# Reading an Antibody Interface, Mutation by Mutation

The most distinctive residue at this site is a tryptophan, the only one in the whole target: a broad, flat aromatic surface on a helix, with acidic residues close by. The target is a DUF732 domain-containing protein from Mycobacteriaceae, DUF marking a domain of unknown function. The binder is an antibody Fv, a heavy variable domain (VH) paired with a light one (VL). Every structure here is a model, and whether a mutation helps, hurts or changes nothing is a computed judgment, not a laboratory measurement.

Target sequence: MAAAASATAEPFASGPGEQQYLAAVDQYLLRPRPTDDVVLKAGHQACQVRRSGGSSDDAKGIIWDTLEDGGSRRFSSAEVGSVVHVAVDNLCPEVGYP

Starting binder, VH and VL: VH: EVQLVESGGGLVQPGGSLRLSCAASGFTLSDYKMHWVRQAPGKGLEWVAYIRLYYGFKSYADSVKGRFTISADTSKNTAYLQMNSLRAEDTAVYYCARSLSRSDTPLRGINPDGLLYWGQGTLVTVSS VL: DIQMTQSPSSLSASVGDRVTITCRASQSILDSLAWYQQKPGKAPKLLIYSASNLQSGVPSRFSGSRSGTDFTLTISSLQPEDFATYYCQQDFSLQRTFGQGTKVEIK

Backbone model:
Amino acid sequence: MAAAASATAEPFASGPGEQQYLAAVDQYLLRPRPTDDVVLKAGHQACQVRRSGGSSDDAKGIIWDTLEDGGSRRFSSAEVGSVVHVAVDNLCPEVGYP
Amino acid sequence: EVQLVESGGGLVQPGGSLRLSCAASGFTLSDYKMHWVRQAPGKGLEWVAYIRLYYGFKSYADSVKGRFTISADTSKNTAYLQMNSLRAEDTAVYYCARSLSRSDTPLRGINPDGLLYWGQGTLVTVSS
Amino acid sequence: DIQMTQSPSSLSASVGDRVTITCRASQSILDSLAWYQQKPGKAPKLLIYSASNLQSGVPSRFSGSRSGTDFTLTISSLQPEDFATYYCQQDFSLQRTFGQGTKVEIK
């Protein structure tokens, strides 16, 4: 029956903003990078920080853990900052840049 | 062997302060996320805070933000919860817990964050 | 905050029964959910992490699954030691949240 198929078929990136975010991250995050689902989690966490009034630096510090726990390497400050920037652009543009 | 031992609980009046300690052994504290979770008598679990020392960042539940501070002393391999401006609703058993890491389980494409090791808990009672 | 609505709040079951407990997240949390078992006077025990991964040492009768924002813990054949309270917890957001718990009692 259809119930088994629905339990296993959920996509991780479901909207155009999330798809654009993942594509943009690939321009700035050197390989190897974490899986799409980890990168999505980091982006939404960055947006949570920014929506709560936190800075881009606050978001950087918080998502660094998420990116490295899910990945195979350490990331540079510039890479993590780029993820915050693209997350704002594609997932939470209403918060602006500062 | 991984072990977490909480201490510092007790009876305190509303508006008072208390510092809880979580002494860790069998692992290096700075390599992991450390959490505090509380449980009021007869109630469910409530996440309180976590710290990830390597990156120096912390997160708090809205119910404790501004009143509680999580910290750690790596030379003592100990995490702390400083609790200020205590209220009756802060009465609970407080557990410290360590999250999963890659060394505990195979990575499955999402960073593991389940709370694998727990202390025995320490009771904080806020009462007049 | 992401709210986790757990159901049922309690259930009665017999040894050998198939038991299903659900959690619904108030928004997408991907697979960022863990399940815990807690017995009276004890600390919780991790059963399942990342929605469906069985923690080492947990019996294979426990399983977890996700459909959208609905998460399910299943015990395929309830054993006497499984009478406990079960909690889900999301770890997607910076502020983790638990469901309110499901007490599984002997019928």

Residues are numbered sequentially along each chain, not by an antibody numbering scheme. Binder residues are labelled VH or VL.

The tryptophan is Trp64. Near it on the target lie Asp65, Glu68 and Asp69, which are acidic, while Lys41 and Arg74 bring positive charge to other parts of the site. In the starting model, VH faces Trp64 and the acidic residues, and VL sits largely around Lys41, His44 and Gln48. Each mutant below is compared with the parent, meaning the best design so far.

## 1. VH Y54R + VL Q95P

Consequence of Y54R + Q95P: much weaker predicted binding. The parent is unchanged.

VH Tyr54, in CDR-H2, hydrogen-bonds to the target's Arg74 and lies against it. VL Gln95, in CDR-L3, only grazes the target's Gln48. For the mutant, the model finds no placement it can trust, so there are no new contacts to read. Arginine facing Arg74 could be repelled, and proline could stiffen the loop, but the two mutations arrive together and the blame cannot be divided.

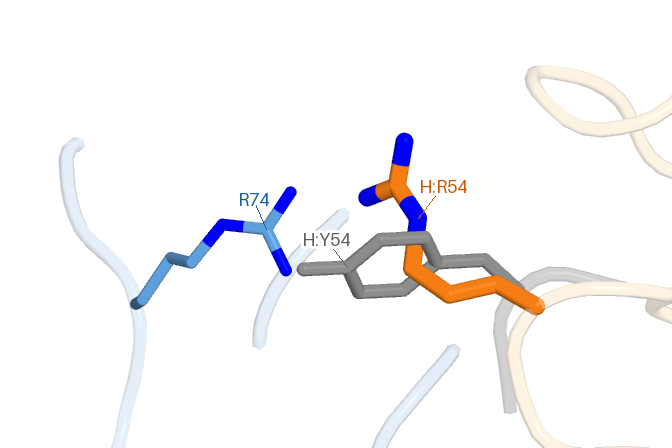
VH Y54R laid onto the earlier design's pose, with the old side chain in gray, the new one in orange and the target's Arg74 in blue. Each close-up shows one of several predicted models, with close polar atoms joined by dashes; only those that persist from model to model count as bonds in the text.

## 2. VL L30F

After L30F, the binder is predicted to hold on to the target far more tightly than the parent does. This mutant becomes the new parent.

VL Leu30, in CDR-L1, rests against the target's Asp37 and Leu40. Phe30 reaches a wider set: Phe12, Leu40, Lys41 and His44. The likely reason is that a larger aromatic side chain covers more of this mixed, partly greasy surface.

The pose also shifts. VH Tyr55 gains a hydrogen bond to the target's Trp64, VH Phe57 moves from Ile62 to Trp64, and VL Asp31 forms a salt bridge with Lys41. In exchange, VH Tyr55 leaves Asp65 and VH Gly109 loses its backbone hydrogen bond to Thr35. The mutation is a single one, but its effect spreads well beyond its own position.

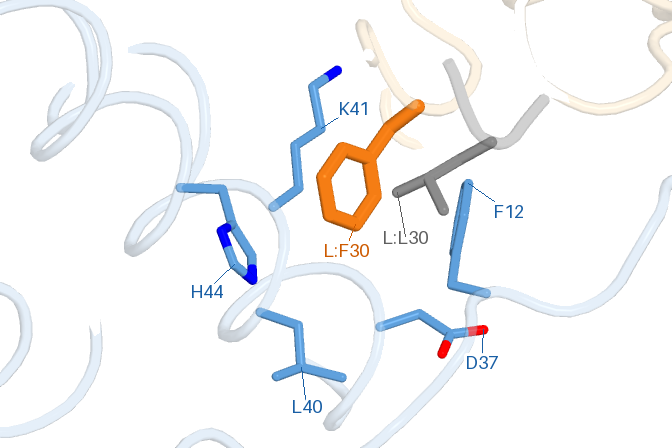
VL L30F with the target's Phe12, Asp37, Leu40, Lys41 and His44.

## 3. VH Y54K

From what the model says, Y54K likely diminishes binding, and by a large margin. The parent keeps Tyr54.

In the parent, VH Tyr54 lies against the target's Arg74. Lys54 finds no lasting partner on the target. A plausible reason is that lysine gives up the aromatic ring and places a positive charge near another positive charge.

The pose moves again. VH Tyr55 regains Asp65 and adds Gly61, and VH Phe57 returns to Ile62, but the contacts of both residues with Trp64 disappear: a hydrogen bond from Tyr55 and packing from Phe57. VL Phe30 also comes away from Lys41.

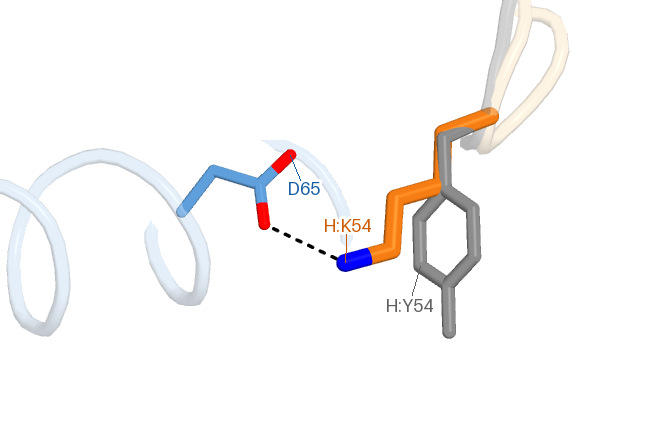
VH Y54K, with the old binder laid onto the new pose and the target's Asp65 shown.

## 4. VH N111E + VL F30Y

Think of N111E + F30Y as a severe downgrade to predicted binding. Neither mutation is carried forward.

VH Asn111, in CDR-H3, sits against the target's Thr66 in the parent, while VL Phe30 touches Phe12, Leu40, Lys41 and His44. The mutant yields no trustworthy pose, so its contacts cannot explain the loss. Tyrosine does add a polar hydroxyl to a side chain lying partly among greasy neighbors, and glutamate adds a negative charge, but nothing here shows which change matters.

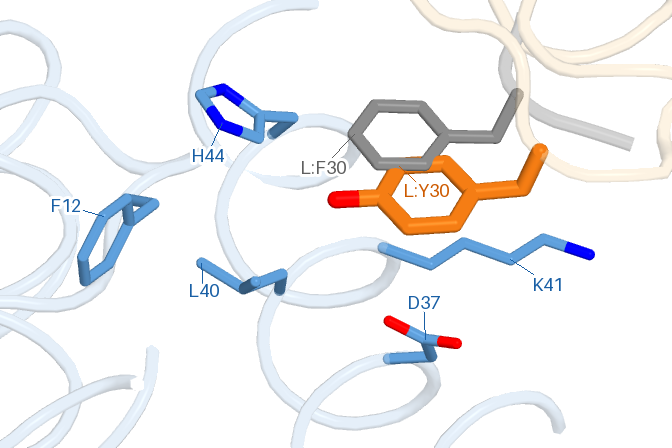
VL F30Y with the target's Phe12, Asp37, Leu40, Lys41 and His44.

## 5. VH N111Q + VL Y49R

As long as N111Q + Y49R is included, the binder is expected to track the parent closely. With no clear gain, the parent stays as it is.

VH Asn111 gives up its contact with the target's Thr66, and Gln111 makes only a light touch on Asp69. VL position 49, a framework residue, has no steady contact with the target as either tyrosine or arginine. The pose shifts a little: the side chain of VH Arg102 loses its hydrogen bond to the backbone of Gly71 and ends up near the like-charged Arg74. The contacts listed lean toward a loss, so they do not fully explain the even result.

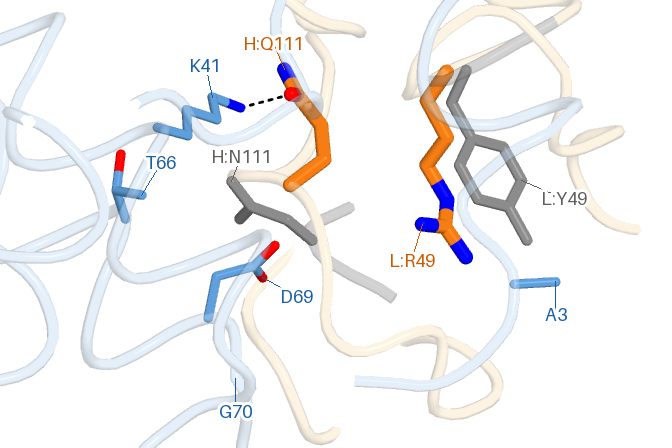
VH N111Q + VL Y49R with the target's Ala3, Lys41, Thr66, Asp69 and Gly70.

## 6. VL F92L

Consider F92L, which tends to worsen binding in the prediction, here by a wide margin. The parent retains Phe92.

VL Phe92 is a busy CDR-L3 residue. Its ring lies against the target's Lys41, His44, Gln45 and Gln48, and its backbone hydrogen-bonds to Gln45. Leucine is smaller and not aromatic, so it may fill this space less well. That remains a guess, because the mutant gives no reliable pose in which to see what is lost.

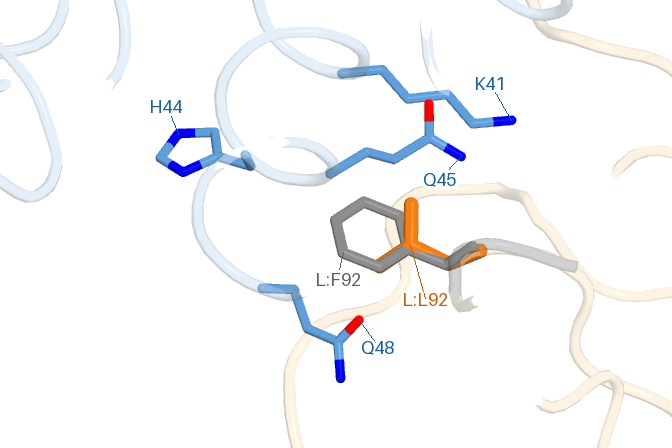
VL F92L with the target's Lys41, His44, Gln45 and Gln48.

## 7. VH Y55R + VH P112V

Consequence of Y55R + P112V: stronger predicted binding. Both mutations enter the new parent, alongside VL L30F.

VH Tyr55, in CDR-H2, hydrogen-bonds to and packs against the target's Trp64 and Glu68. Arg55 stays against Trp64, forms a salt bridge with Glu68, and adds a side-chain hydrogen bond to the backbone of Phe75. In CDR-H3, VH Pro112 rests on Asp69, whereas Val112 makes only slight contact there. VH Phe57 loses Trp64.

The likely gain is charge: arginine suits an acidic neighborhood. Still, the mutations come as a pair, so Arg55 is the better-supported explanation, not an isolated one.

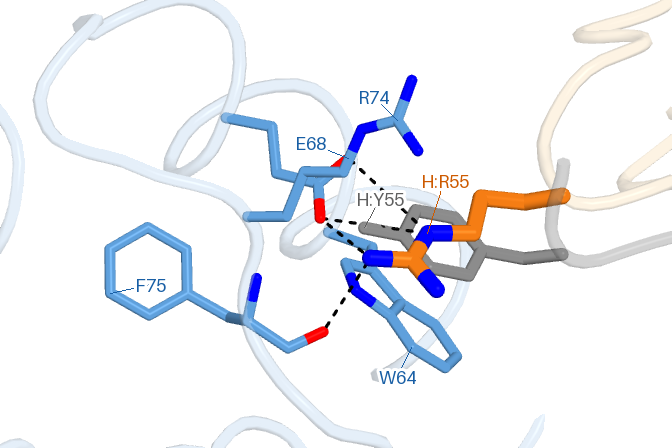
VH Y55R with the target's Trp64, Glu68, Arg74 and Phe75.

## 8. VL L94F

After L94F, the binder is predicted to hold on to the target more loosely than the parent does. Leu94 stays.

VL Leu94, in CDR-L3, sits against the target's Val49, Asp58 and Ile62, and Phe94 touches the same three. The differences lie elsewhere. VH Phe57 regains Trp64, but VL Phe30, Asp31 and Arg66 all lose the target's Phe12. The bulkier ring may unsettle the way VL sits, so that a local match is paid for at a distance.

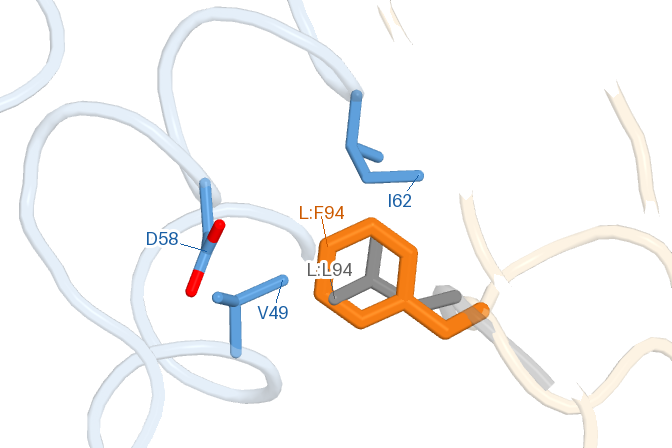
VL L94F with the target's Val49, Asp58 and Ile62.

## 9. VH Y54R + VL D31N

From what the model says, Y54R + D31N likely enhances binding. Both mutations join the new parent.

VH Tyr54 gives up its hydrogen bond to the target's Arg74. Arg54 still sits near that like charge, but now forms a salt bridge with Glu68, an attraction that may outweigh the repulsion. VL Asp31 loses its salt bridge with Lys41, while Asn31 keeps Phe12 and adds Asp37, next to which a neutral side chain should be easier to accommodate than an acidic one.

The pose shifts as well. VH Arg55 gains Gly61 and a salt bridge with Asp65, and VH Arg108 reaches Gly71. Against that, VH Tyr50 loses its hydrogen bond to Asp65, VH Phe57 loses Gly61, and VL Phe30 loses Lys41. The pair improves together, and neither mutation can claim the credit alone. Y54R also appears in the first mutant, which fares badly, so its value depends on its partner, on the parent, or on both.

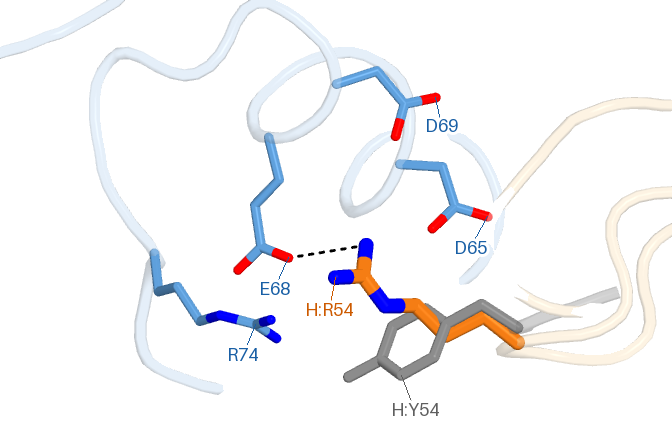
VH Y54R, with the old binder laid onto the new pose and the target's Asp65, Glu68, Asp69 and Arg74 shown.

## 10. VH R55Y + VH I110R

Think of R55Y + I110R as a downgrade to predicted binding. The parent keeps Arg55 and Ile110.

VH Tyr55 still covers the target's Gly61 and Trp64 and also rests on Asp65, but Arg55's salt bridges with Asp65 and Glu68 are gone. VH Ile110, in CDR-H3, has only light contacts, and Arg110 gains a backbone-to-backbone hydrogen bond with Gly70. Meanwhile VH Arg52 loses its salt bridge with Asp69, and VH Val112 loses Gly70. Lost charge pairing is a reasonable explanation, though the second mutation may contribute.

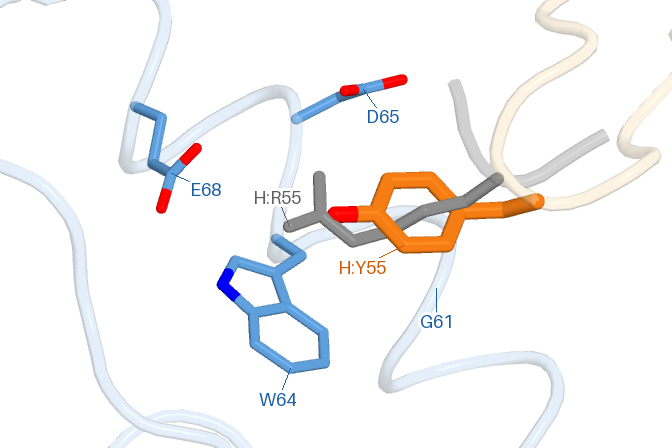
VH R55Y with the target's Gly61, Trp64, Asp65 and Glu68.

## 11. VL F92L

As long as F92L is included, the binder is expected to track the parent closely. Phe92 remains in the parent.

This is the mutation from the sixth mutant, now in a different parent. VL Leu92 loses the target's His44 but keeps Lys41 and the backbone hydrogen bond to Gln45. That bond does not rely on the side chain, which may help explain the tolerance. The contrast with the earlier result shows that a mutation's effect belongs partly to its surroundings.

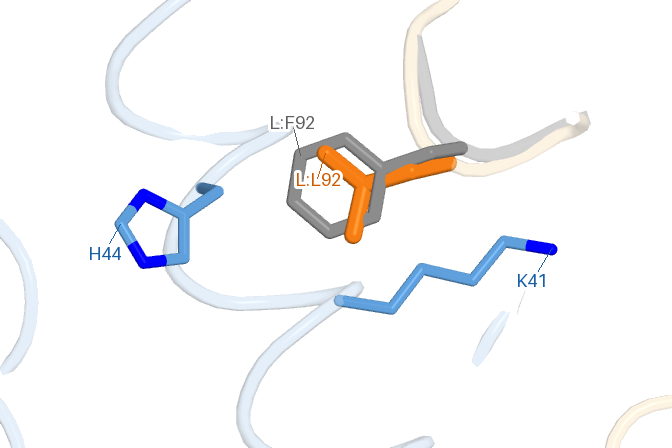
VL F92L with the target's Lys41 and His44.

## 12. VH R55S + VH I110G

Consider R55S + I110G, which tends to worsen binding in the prediction. The parent is unchanged.

VH Ser55 is short and uncharged. It loses the packing on the target's Trp64 and both salt bridges, to Asp65 and Glu68, leaving a faint contact with Gly61. VH Gly110 keeps light contacts much like those of Ile110. The visible losses are therefore at position 55, although glycine could also loosen CDR-H3 in ways the contacts do not show.

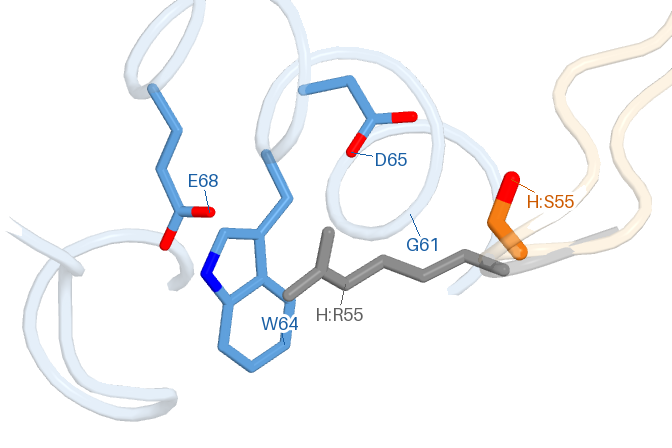
VH R55S with the target's Gly61, Trp64, Asp65 and Glu68.

## 13. VL S93T

Consequence of S93T: preserved binding, as predicted. Ser93 stays in the parent.

VL Ser93, in CDR-L3, brushes the target's Gln45 and Gln48, and Thr93 does the same. The two side chains are both small and both carry a hydroxyl, so a level result is unsurprising.

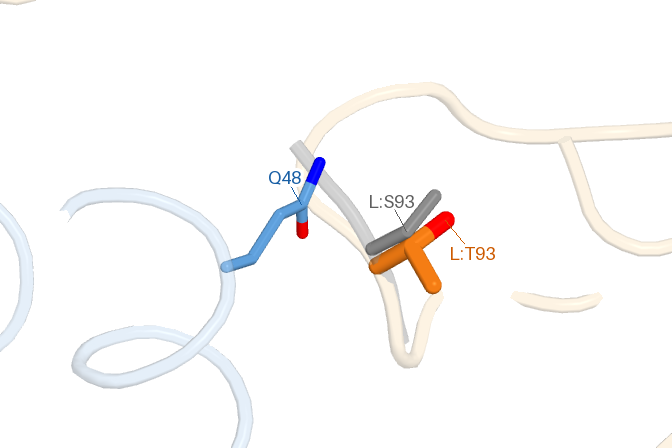
VL S93T with the target's Gln48.

## 14. VL S93H

After S93H, the binder is predicted to hold on to the target more loosely than the parent does. Ser93 stays.

VL His93 seems to gain: it hydrogen-bonds to the target's Gln48 and packs against it. But VL Gln95 loses its own hydrogen bond to that same Gln48. The larger side chain probably displaces a neighbor's contact instead of adding to it.

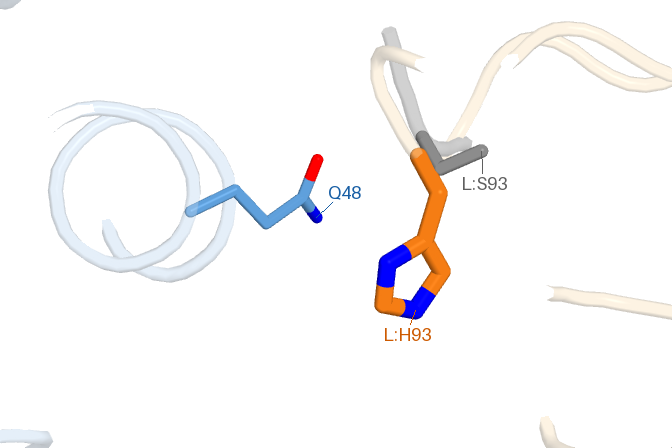
VL S93H with the target's Gln48.

## 15. VH R54G + VH G109N

From what the model says, R54G + G109N likely diminishes binding. Neither mutation is kept.

VH Gly54 has no side chain to reach the target, so the salt bridge with Glu68 vanishes. VH Asn109, in CDR-H3, keeps the backbone hydrogen bonds to Thr35 and Gly70, adds packing on Pro34, and gains a side-chain hydrogen bond to the backbone of Ser72. VH Arg108, however, loses Gly71. The missing salt bridge is the likeliest cost, but the pair leaves this unproven.

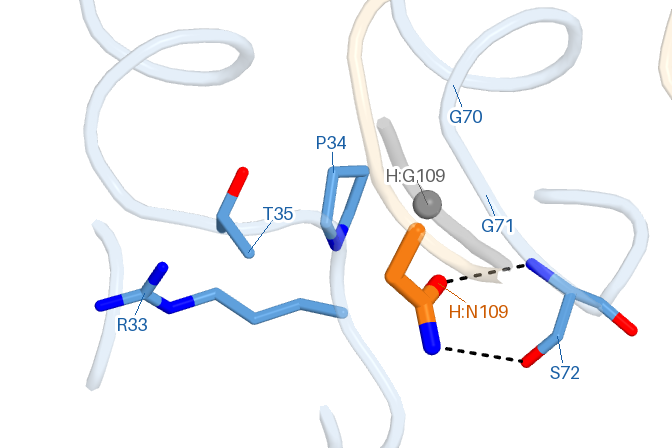
VH G109N with the target's Arg33, Pro34, Thr35, Gly70, Gly71 and Ser72.

## The final design

The overall best is the parent from the ninth mutant. It carries VH Y54R, Y55R and P112V with VL L30F and D31N, and is predicted to bind far better than the starting design.

Final binder, VH and VL: VH: EVQLVESGGGLVQPGGSLRLSCAASGFTLSDYKMHWVRQAPGKGLEWVAYIRLRRGFKSYADSVKGRFTISADTSKNTAYLQMNSLRAEDTAVYYCARSLSRSDTPLRGINVDGLLYWGQGTLVTVSS VL: DIQMTQSPSSLSASVGDRVTITCRASQSIFNSLAWYQQKPGKAPKLLIYSASNLQSGVPSRFSGSRSGTDFTLTISSLQPEDFATYYCQQDFSLQRTFGQGTKVEIK

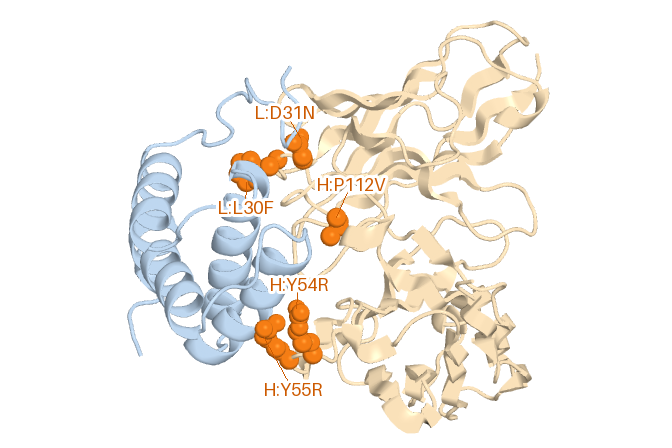
The whole final complex, with the target in pale blue, the binder in pale orange, and the side chains that differ from the start as orange spheres.

## What this target wants from a binder

The predictions favor positive charge from VH against the target's acidic residues. In the final model, VH Lys33, Arg52, Arg54 and Arg55 form salt bridges among Asp65, Glu68 and Asp69. Position 55 favors arginine, which pairs with acids while covering Trp64; tyrosine and serine do worse, though each is tested alongside a change at 110. Position 54 is subtler. Arginine succeeds when it reaches Glu68, lysine finds no partner, and glycine fares worse in a paired test. Positive charge helps only where it meets an acid, and Arg74 is close enough to punish a poor placement.

On VL, position 30 favors a large aromatic side chain: phenylalanine clearly beats leucine, while tyrosine remains unresolved. Asparagine at 31 is compatible with the best design, beside Asp37. Position 92 favors phenylalanine as the safer choice, since leucine is harmful in one parent and tolerated in another. Position 93 wants something small, and position 94 prefers leucine to phenylalanine.

The predictions advise against bulk in CDR-L3 that disturbs neighboring contacts, and against giving up VH charge that already has an acidic partner. Proline at VL 95 and glutamate at VH 111 appear only in failed pairs, so they call for caution, not a verdict.